The target was the CGNR zinc finger domain-containing protein from Verrucosispora sioxanthis, possibly one domain of it, and the binder was a 65-residue minibinder. The chemical problem was a mixed surface. Small and aromatic side chains on the target's helices lay beside an exposed strand edge whose backbone could pair with a binder strand, and charged residues sat around the rim. A single small protein had to deal with all three kinds of surface at once. Every statement about binding here was inferred from computed structures; nothing was measured at the bench.

Target sequence: MAARAAALANAQLDNLTDLQALLSDQPGLRATVTTADVHRQRLVRQHLRKVFDDVAAGQEQQVVQRLNTLLARYRVRPTITGTSPADWHISLAAPGTPSSVAYLAATVWGLAVWLCQRGIDRLGVCAEPHCHTVFLDHDSNRRRRFCSERCATRAHVRAHRARQRATRS

Starting design: DVDSLPLTPRDRRIARRYVERGYRILASDAELDPRTNILRVMILFAEPDDPPGGPELVLFMVPED

Co-folded model of the target and the binder:
Amino acid sequence: MAARAAALANAQLDNLTDLQALLSDQPGLRATVTTADVHRQRLVRQHLRKVFDDVAAGQEQQVVQRLNTLLARYRVRPTITGTSPADWHISLAAPGTPSSVAYLAATVWGLAVWLCQRGIDRLGVCAEPHCHTVFLDHDSNRRRRFCSERCATRAHVRAHRARQRATRS
Amino acid sequence: DVDSLPLTPRDRRIARRYVERGYRILASDAELDPRTNILRVMILFAEPDDPPGGPELVLFMVPED
Repeated sequence: MAARAAALANAQLDNLTDLQALLSDQPGLRATVTTADVHRQRLVRQHLRKVFDDVAAGQEQQVVQRLNTLLARYRVRPTITGTSPADWHISLAAPGTPSSVAYLAATVWGLAVWLCQRGIDRLGVCAEPHCHTVFLDHDSNRRRRFCSERCATRAHVRAHRARQRATRS
Repeated sequence: DVDSLPLTPRDRRIARRYVERGYRILASDAELDPRTNILRVMILFAEPDDPPGGPELVLFMVPED
């Protein structure tokens, strides 16, 4: 679910078709979403982007506060369910949570778990100025700066040209 | 389908009981913790017709082997 948080944070969500494309690997849920769900997904996208922006800004306390607020807002409330010990298990979403909200609860929870298990510096925002792509850093390197090799190459070329102009003066 | 999910026999039995009670899988995901090799499996179950219990979002923790 952490990867779904990054995908949502990066998604174009202008209409229902965009949301359905985002859910292409979840055909059951894709079939149930409506135009109202587009608005809800946009709000979560905004909040998730702020989490990544807080990481990039070194705002560790704000990252935790924002994620905890999101966990509460999307009704992540782990409970034991089941009629006997043989079938006791965890339900993550509060009772009565609609399916579209429960999916968002799972998404936020997945990002929160990622933060706790892999560390805060594994959430990244692309350093290329016109690319606002967020990413999860799976590599062993301390901090990945760019979402892709394409963006890294563009940044290197721009820096080289700037150094050439500075040496001319 | 429950049988295609990477679950222990116990957790698969629990998931089958949801399906037997009329729930269907709307969404599922599995995510590996690389430090512990524990696989987190999340399943969103929903009844298509009547919501008196509502949808269920369940989590299973599947250890290595």

In the starting design, the binder's helix lay along target residues P85 to H89. R10 and R13 hydrogen-bonded to backbone there, R17 formed a salt bridge with D87, and I14 and Y18 packed nearby. The binder's first strand ran past target G28 and L29, its second crossed toward W109, and its third paired with the target strand at I90 and L92. This was the baseline.

The first mutation was L26H, on the binder's first strand. As for L26H, the binder was predicted to end up binding about as well as before. L26 had packed on target G28 and paired backbone to backbone with L29. H26 kept that pairing, packed on G28, L29 and T32, and added a hydrogen bond to S99. Binder residues D33 and R35 lost their packing on Q117. The new contacts may simply have been offset by those losses. The baseline was unchanged.

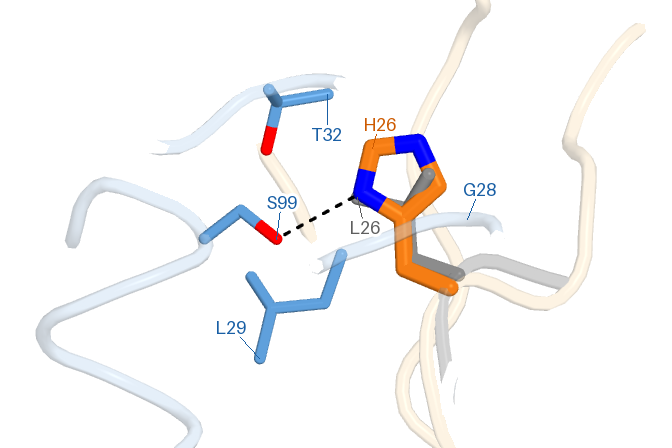
L26H in close-up, with the old side chain gray, the new one orange and target residues G28, L29, T32 and S99 blue. Only one of the repeated predictions is pictured each time, with dashes for its possible hydrogen bonds; the discussion ignores those that don't recur across predictions.

The next design combined S28Q, L32Q and L57W. Versus the baseline, it was predicted to bind worse. Q28 kept its backbone hydrogen bond to target Q26, while L32's backbone hydrogen bond to R118 faded to a slight touch. On the third strand, L57 had packed on L92, A93 and A106; W57 kept the backbone pairing with L92 and reached W109, but let go of A93. Elsewhere, R35, R40 and M42 each lost a packing contact. The bulk of tryptophan may have disturbed its neighbors, though the three mutations were not separated. The baseline stood.

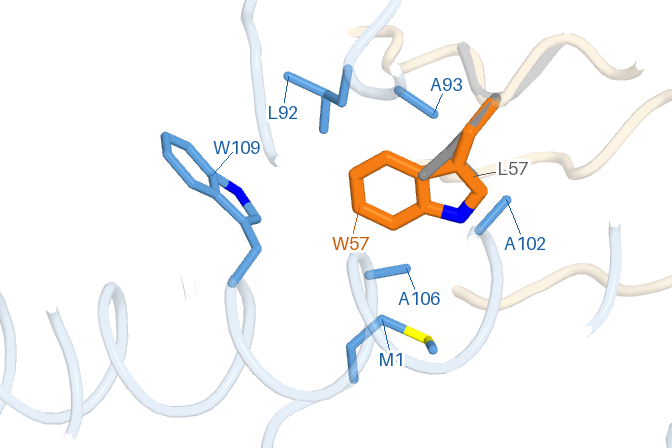
L57W in close-up, with target residues M1, L92, A93, A102, A106 and W109.

R24K, P34H and P55E came together next. They were predicted to render the binder less potent at binding the target than the baseline. Position 24 had no steady contact before or after. In the loop after the first strand, P34 had packed on target R118, and H34 hardly met it. On the third strand, P55 had packed on T97, P98 and S99; E55 kept only P98 and S99. One possible reason is that E55 brought a negative charge to an uncharged patch where it found no partner, but the contacts could not assign the loss to one mutation. The baseline stayed put.

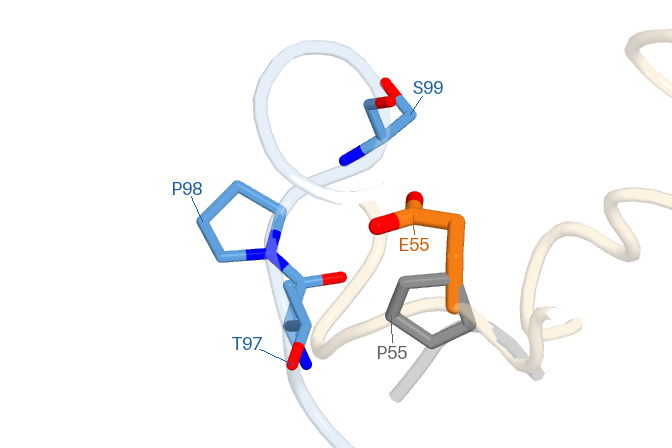
P55E in close-up, with target residues T97, P98 and S99.

R40Q was tried alone, on the binder's second strand. When we introduced it, what we saw was tighter predicted binding. R40 had packed on target V113 and hydrogen-bonded to Q117. Q40 gave up both, packing on M1 and hydrogen-bonding to W109 instead, while L59 lost its packing on L92. A neutral, polar side chain probably suited this spot beside W109 better than a full positive charge. With no other mutation present, the predicted gain belonged to R40Q, and Q40 entered the baseline.

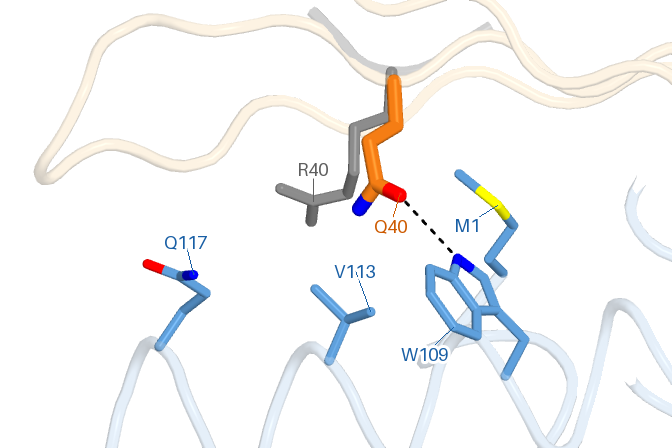
R40Q in close-up, with target residues M1, W109, V113 and Q117.

L44R and L57F were introduced together. The L44R, L57F variant — drop; it was predicted to bind the target far worse. In the baseline, L44 on the second strand packed on target S99 and Y103, and L57 on the third packed on L92, A93, A102 and A106 while its backbone paired with L92. Neither new side chain could be placed reliably, so there were no new contacts to compare. A charged arginine in place of a greasy leucine was a likely burden, but L57F could have contributed too. The baseline kept both leucines.

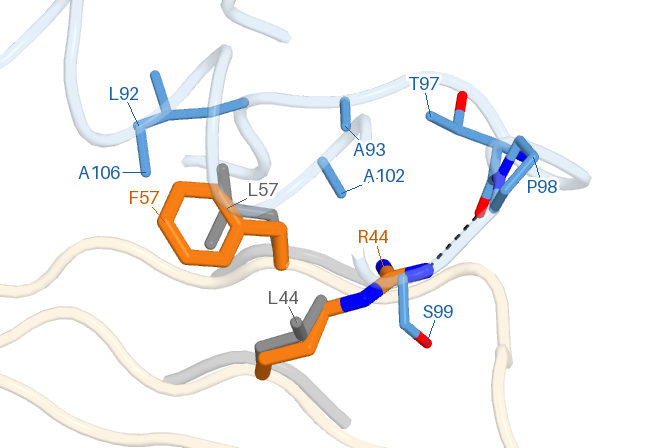
L44R and L57F in close-up, with target residues L92, A93, T97, P98, S99, A102 and A106.

The following design carried L26F and F60D. As for this pair, the binder was predicted to end up binding far worse. L26 had packed on target G28 and paired with the backbone of L29; F60, on the third strand, had packed on H89. The placement of both replacements was too uncertain to read. F60D exchanged a greasy aromatic ring for a negative charge, which may have cost the packing on H89, while L26F added bulk at the other site. Their effects could not be told apart, and the baseline was retained.

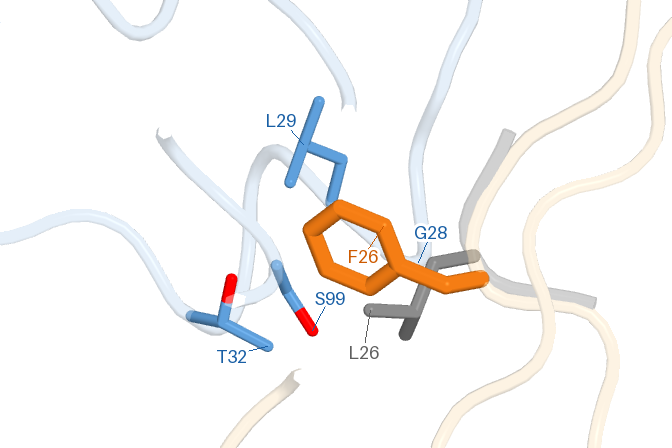
L26F in close-up, laid onto the earlier design's pose, with target residues G28, L29, T32 and S99.

I14L was a single mutation on the binder's helix. Versus the baseline, I14L was predicted to bind worse. I14 had packed on target D87 and H89, and L14 packed on the same two residues. Isoleucine and leucine are equally greasy and equal in size, differing only in where they branch, so the listed contacts did not explain the loss. The helix kept I14.

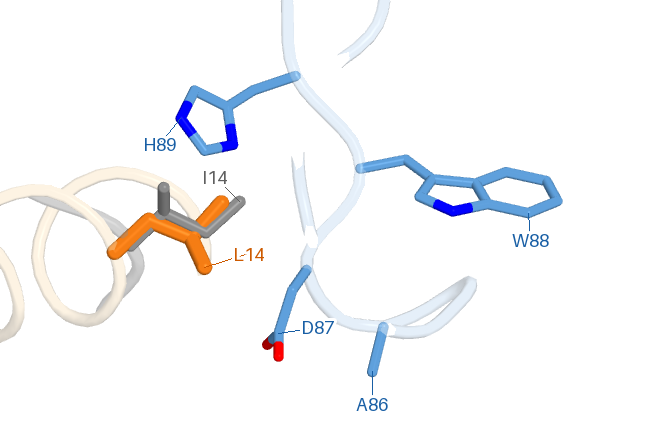
I14L in close-up, with target residues A86, D87, W88 and H89.

V58T and F60W were both on the third strand. Together they were predicted to render the binder far less potent at binding the target than the baseline. V58 and F60 had each packed on target H89. After the change, neither side chain had a trustworthy position. T58 was more polar than valine and W60 larger than phenylalanine, so a poorer fit around H89 was plausible, but which mutation did the damage stayed unknown. V58 and F60 remained.

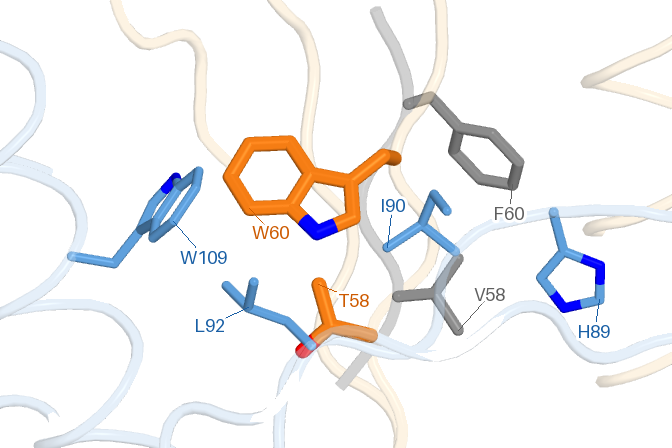
V58T and F60W in close-up, laid onto the earlier design's pose, with target residues H89, I90, L92 and W109.

A27K was tested alone on the first strand. When we introduced it, what we saw was much looser predicted binding. A27 had packed on target Q26, L29 and Y103. The prediction gave K27 no dependable position. Lysine is far longer than alanine and carries a positive charge, and this close-packed spot probably had little room for either. Being a lone mutation, A27K accounted for the whole predicted loss, and A27 stayed.

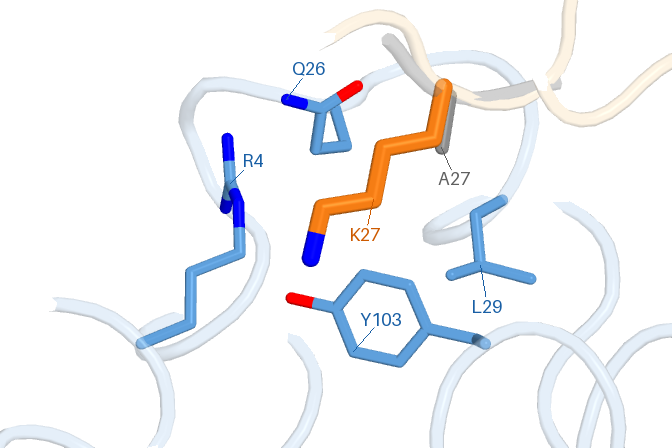
A27K in close-up, laid onto the earlier design's pose, with target residues R4, Q26, L29 and Y103.

E31Q on the first strand was paired with P55S on the third. The E31Q, P55S variant — keeper; it was predicted to bind the target better. E31's side chain had hydrogen-bonded to the backbone of target A2; Q31 did so with both A2 and G110, and packed on M1 and G110. P55 had packed on T97, P98 and S99. S55 kept packing only on S99, but its backbone paired with G96 and T97 and its side chain hydrogen-bonded to T97's backbone. The extra hydrogen bonds may have helped at either site, with the credit undivided. Q31 and S55 joined Q40 in the baseline.

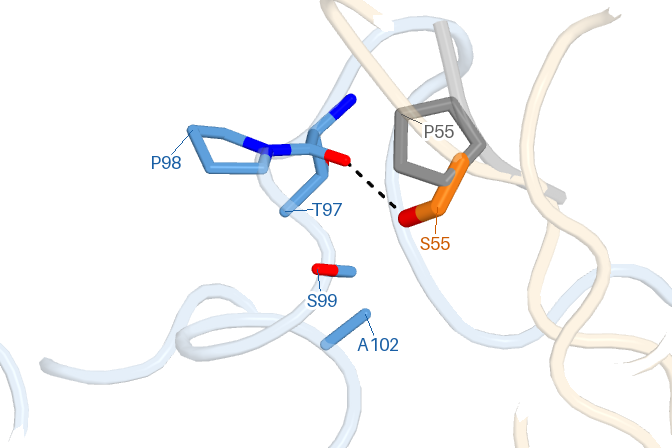
P55S in close-up, with target residues T97, P98, S99 and A102.

The next design held I14N and S55Q. As for these two, the binder was predicted to end up binding far worse. I14 had packed on target D87 and H89; N14 kept only D87. Q55 still hydrogen-bonded to the backbone of T97 and packed on T97, P98 and S99, but lost S55's backbone pairing with G96 and T97. R13, L44 and L57 each lost a contact elsewhere, while A27 gained packing on L29. A polar asparagine was probably a poor stand-in for isoleucine against H89, though S55Q may have shared the blame. The baseline did not move.

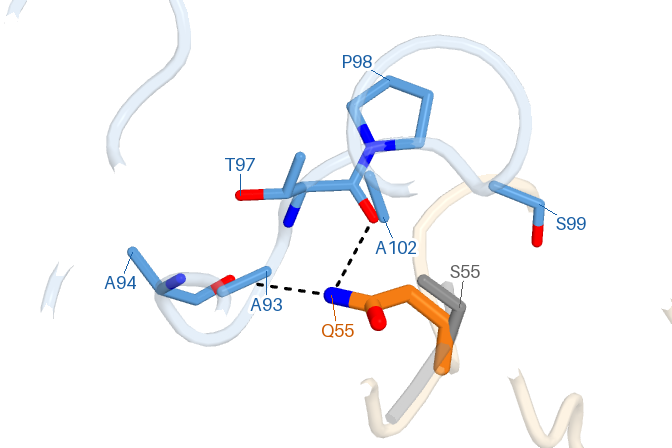
S55Q in close-up, with target residues A93, A94, T97, P98, S99 and A102.

L26M was joined by Q31E, which put the original glutamate back. Versus the baseline, the pair was predicted to bind equally well. M26 kept the packing on target G28 and L29 and the backbone pairing with L29, and also reached T32. E31 hydrogen-bonded to the backbone of M1 and A2 but lost Q31's contacts with G110. Methionine is greasy like leucine, which fits its being tolerated, but a small gain at one position could have hidden a small loss at the other. L26 and Q31 stayed.

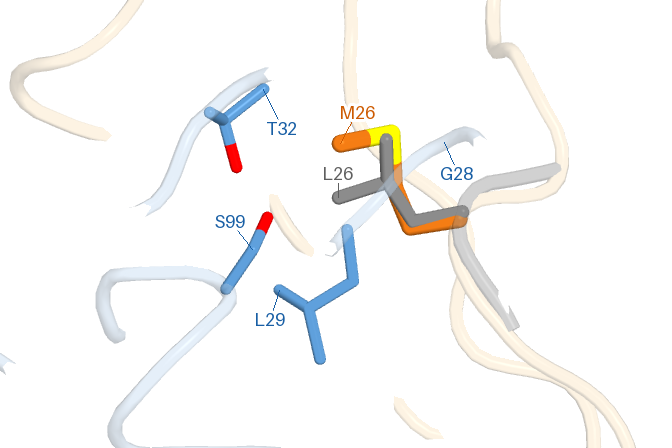
L26M in close-up, with target residues G28, L29, T32 and S99.

A27R, D33N and Q40D arrived as a trio. They were predicted to render the binder less potent at binding the target than the baseline. R27 packed on target R4, Q26 and Y103 and hydrogen-bonded to T107, but it sat near R4, a like charge. N33 kept D33's packing on Q117 without its hydrogen bond. D40 lost Q40's hydrogen bond to W109 and only grazed M1, V113 and Q117. Repulsion between R27 and R4 was one likely cost, though the mutations were not isolated. None was carried forward.

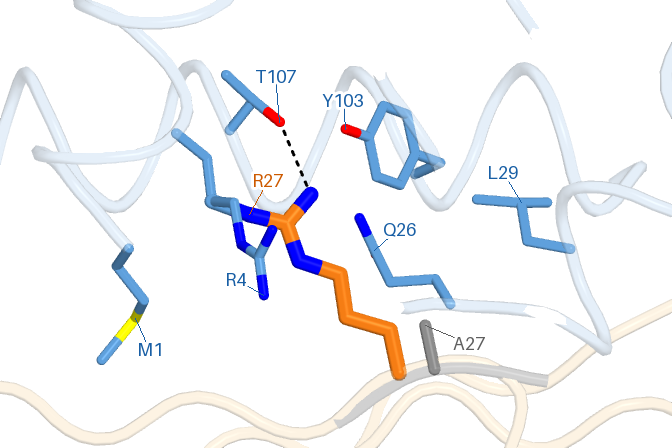
A27R in close-up, with target residues M1, R4, Q26, L29, Y103 and T107.

E47L, in a loop, was combined with L59V on the third strand. When we introduced both, what we saw was steady predicted binding. E47's side chain had hydrogen-bonded to the backbone of target G96, and L47 had no steady contact. V59 kept the backbone pairing with I90 but lost L59's packing on I90 and L92. S55 also lost its backbone pairing with G96 and T97, while Q40 gained packing on M1. Valine, smaller but still greasy, was apparently acceptable here, unless one mutation masked the other. E47 and L59 remained.

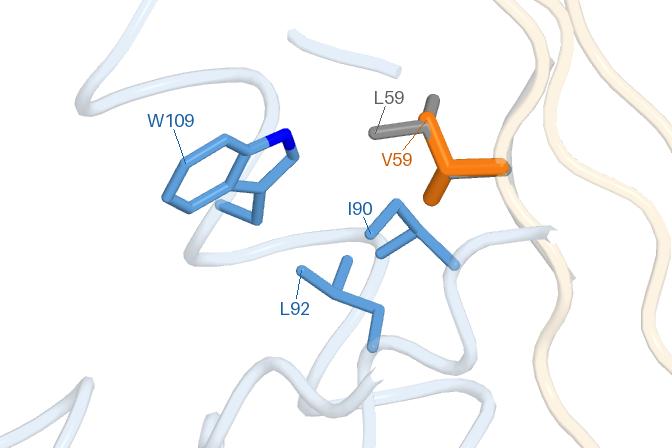
L59V in close-up, with target residues I90, L92 and W109.

The same two positions were then changed to E47R and L59R. The E47R, L59R variant — drop; it was predicted to bind the target far worse. The baseline contacts at stake were E47's hydrogen bond to the backbone of target G96 and L59's pairing with I90 and packing on I90 and L92. Neither arginine was placed with any certainty. A positive charge in place of greasy L59 was the likelier problem, since losing E47 had been tolerated alongside L59V, but the pair was never split. The baseline was kept.

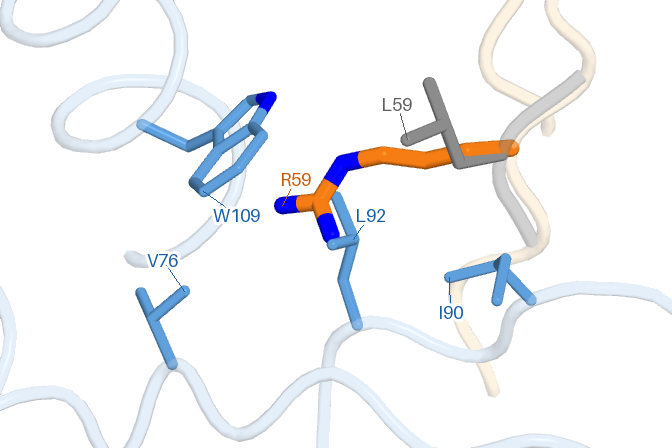
L59R in close-up, laid onto the earlier design's pose, with target residues V76, I90, L92 and W109.

I25L, M42V and E64Q were introduced together. As for this trio, the binder was predicted to end up binding better. Positions 25 and 64 had no steady target contact before or after. On the second strand, M42 had packed on target M1, L92, A106 and W109, whereas V42 packed only on M1. D29 lost its salt bridge with R4, and S55 and L57 each lost a backbone hydrogen bond; A27 gained packing on L29. The contacts did not explain the gain, and it could not be assigned to one mutation. L25, V42 and Q64 all entered the baseline.

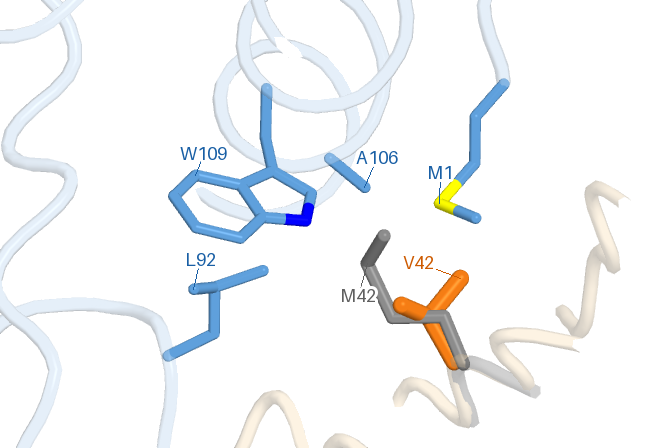
M42V in close-up, with target residues M1, L92, A106 and W109.

P34A returned to the loop after the first strand. Versus the baseline, P34A was predicted to bind equally well. P34 had packed on target R118; A34 scarcely reached it, and neighboring L32 lost its backbone hydrogen bond to R118. Since neither loss changed the outcome, contact with R118 probably contributed little. P34 was left in place.

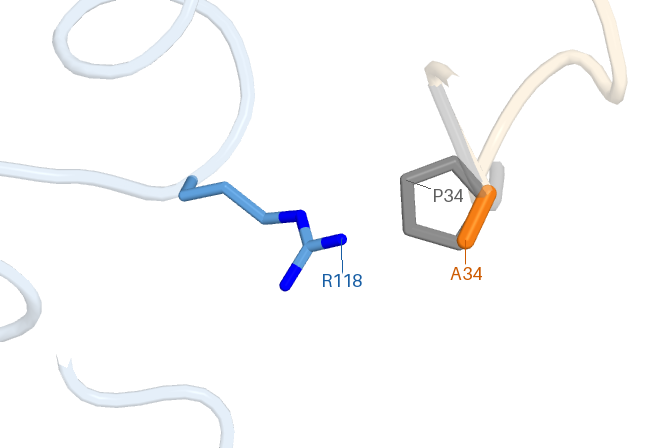
P34A in close-up, with target residue R118.

R35K was a conservative mutation in the same loop. It was predicted to render the binder equally potent at binding the target, relative to the baseline. The side chains of R35 and K35 both hydrogen-bonded to the backbone of target Q117, and D29 regained its salt bridge with R4. Keeping the positive charge and the hydrogen bond fits the unchanged result. R35 stayed.

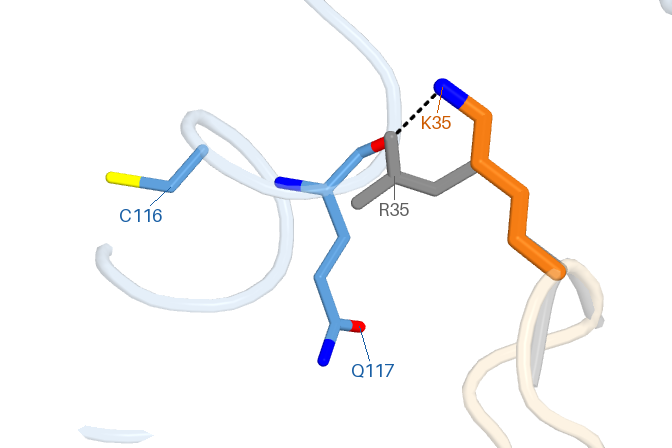
R35K in close-up, with target residues C116 and Q117.

R35S was tried at the same position. When we introduced it, what we saw was steady predicted binding. S35 was too short to keep a steady target contact, so R35's hydrogen bond to the backbone of target Q117 disappeared. That bond was probably worth little to the prediction. R35 remained.

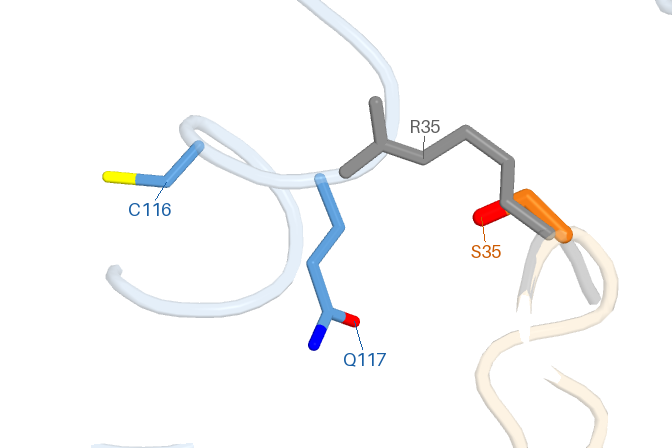
R35S in close-up, with target residues C116 and Q117.

The baseline with L25, Q31, Q40, V42, S55 and Q64 was therefore the best design overall, predicted to bind far better than the start.

Final design: DVDSLPLTPRDRRIARRYVERGYRLLASDAQLDPRTNILQVVILFAEPDDPPGGSELVLFMVPQD

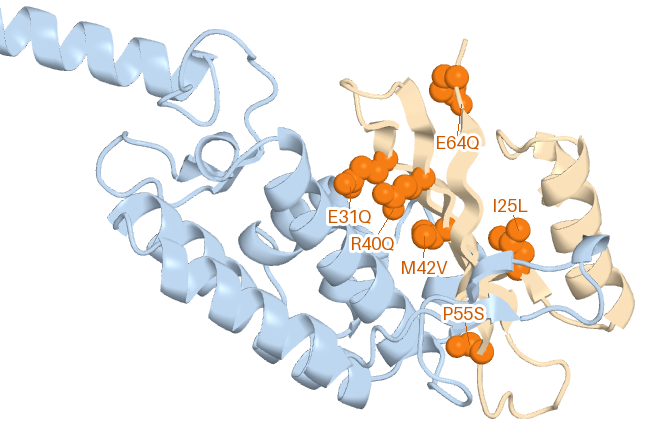
The whole final complex, with the target pale blue, the binder pale orange and the side chains that differ from the start shown as orange spheres.

What this target wants from a binder, as far as the predictions favor anything, is a greasy, closely fitted core with neutral polar groups beside it. The clearest evidence came from single mutations. Position 27 should stay small: A27K was predicted to be far worse, and A27R also sat in a losing design. Position 14 favored isoleucine; even leucine lost ground, and asparagine appeared in a much weaker design. Position 40 favored neutral glutamine, near target W109, over arginine, while aspartate there was in a losing trio.

Other lessons carry more doubt because mutations came together. At position 26, histidine was tolerated alone and methionine in a pair, while phenylalanine was in a design that fared far worse. L57, which covers target L92, A93, A102 and A106, is best left as leucine, since neither aromatic replacement was in a successful design. L44 is best kept greasy, as is L59, where valine was tolerated in a pair but arginine was in a much weaker one. V58 and F60, both against target H89, are safest unchanged. Serine at 55 was in a winning pair, whereas glutamate and glutamine there were in losing designs. Q31 is reasonable but unproven, since reverting it alongside L26M cost nothing.

The loop at 34 and 35 looks forgiving: alanine at 34 and lysine or serine at 35 changed nothing, though P34H was in a weaker trio. R10, R17 and Y18 kept their contacts with the target's P85 to H89 stretch in the final design, but were never varied, so their importance is assumed. The main things to avoid are charges on the greasy strand positions and bulk at position 27. Counting contacts is a poor guide by itself, as M42V showed by losing several within a design predicted to improve.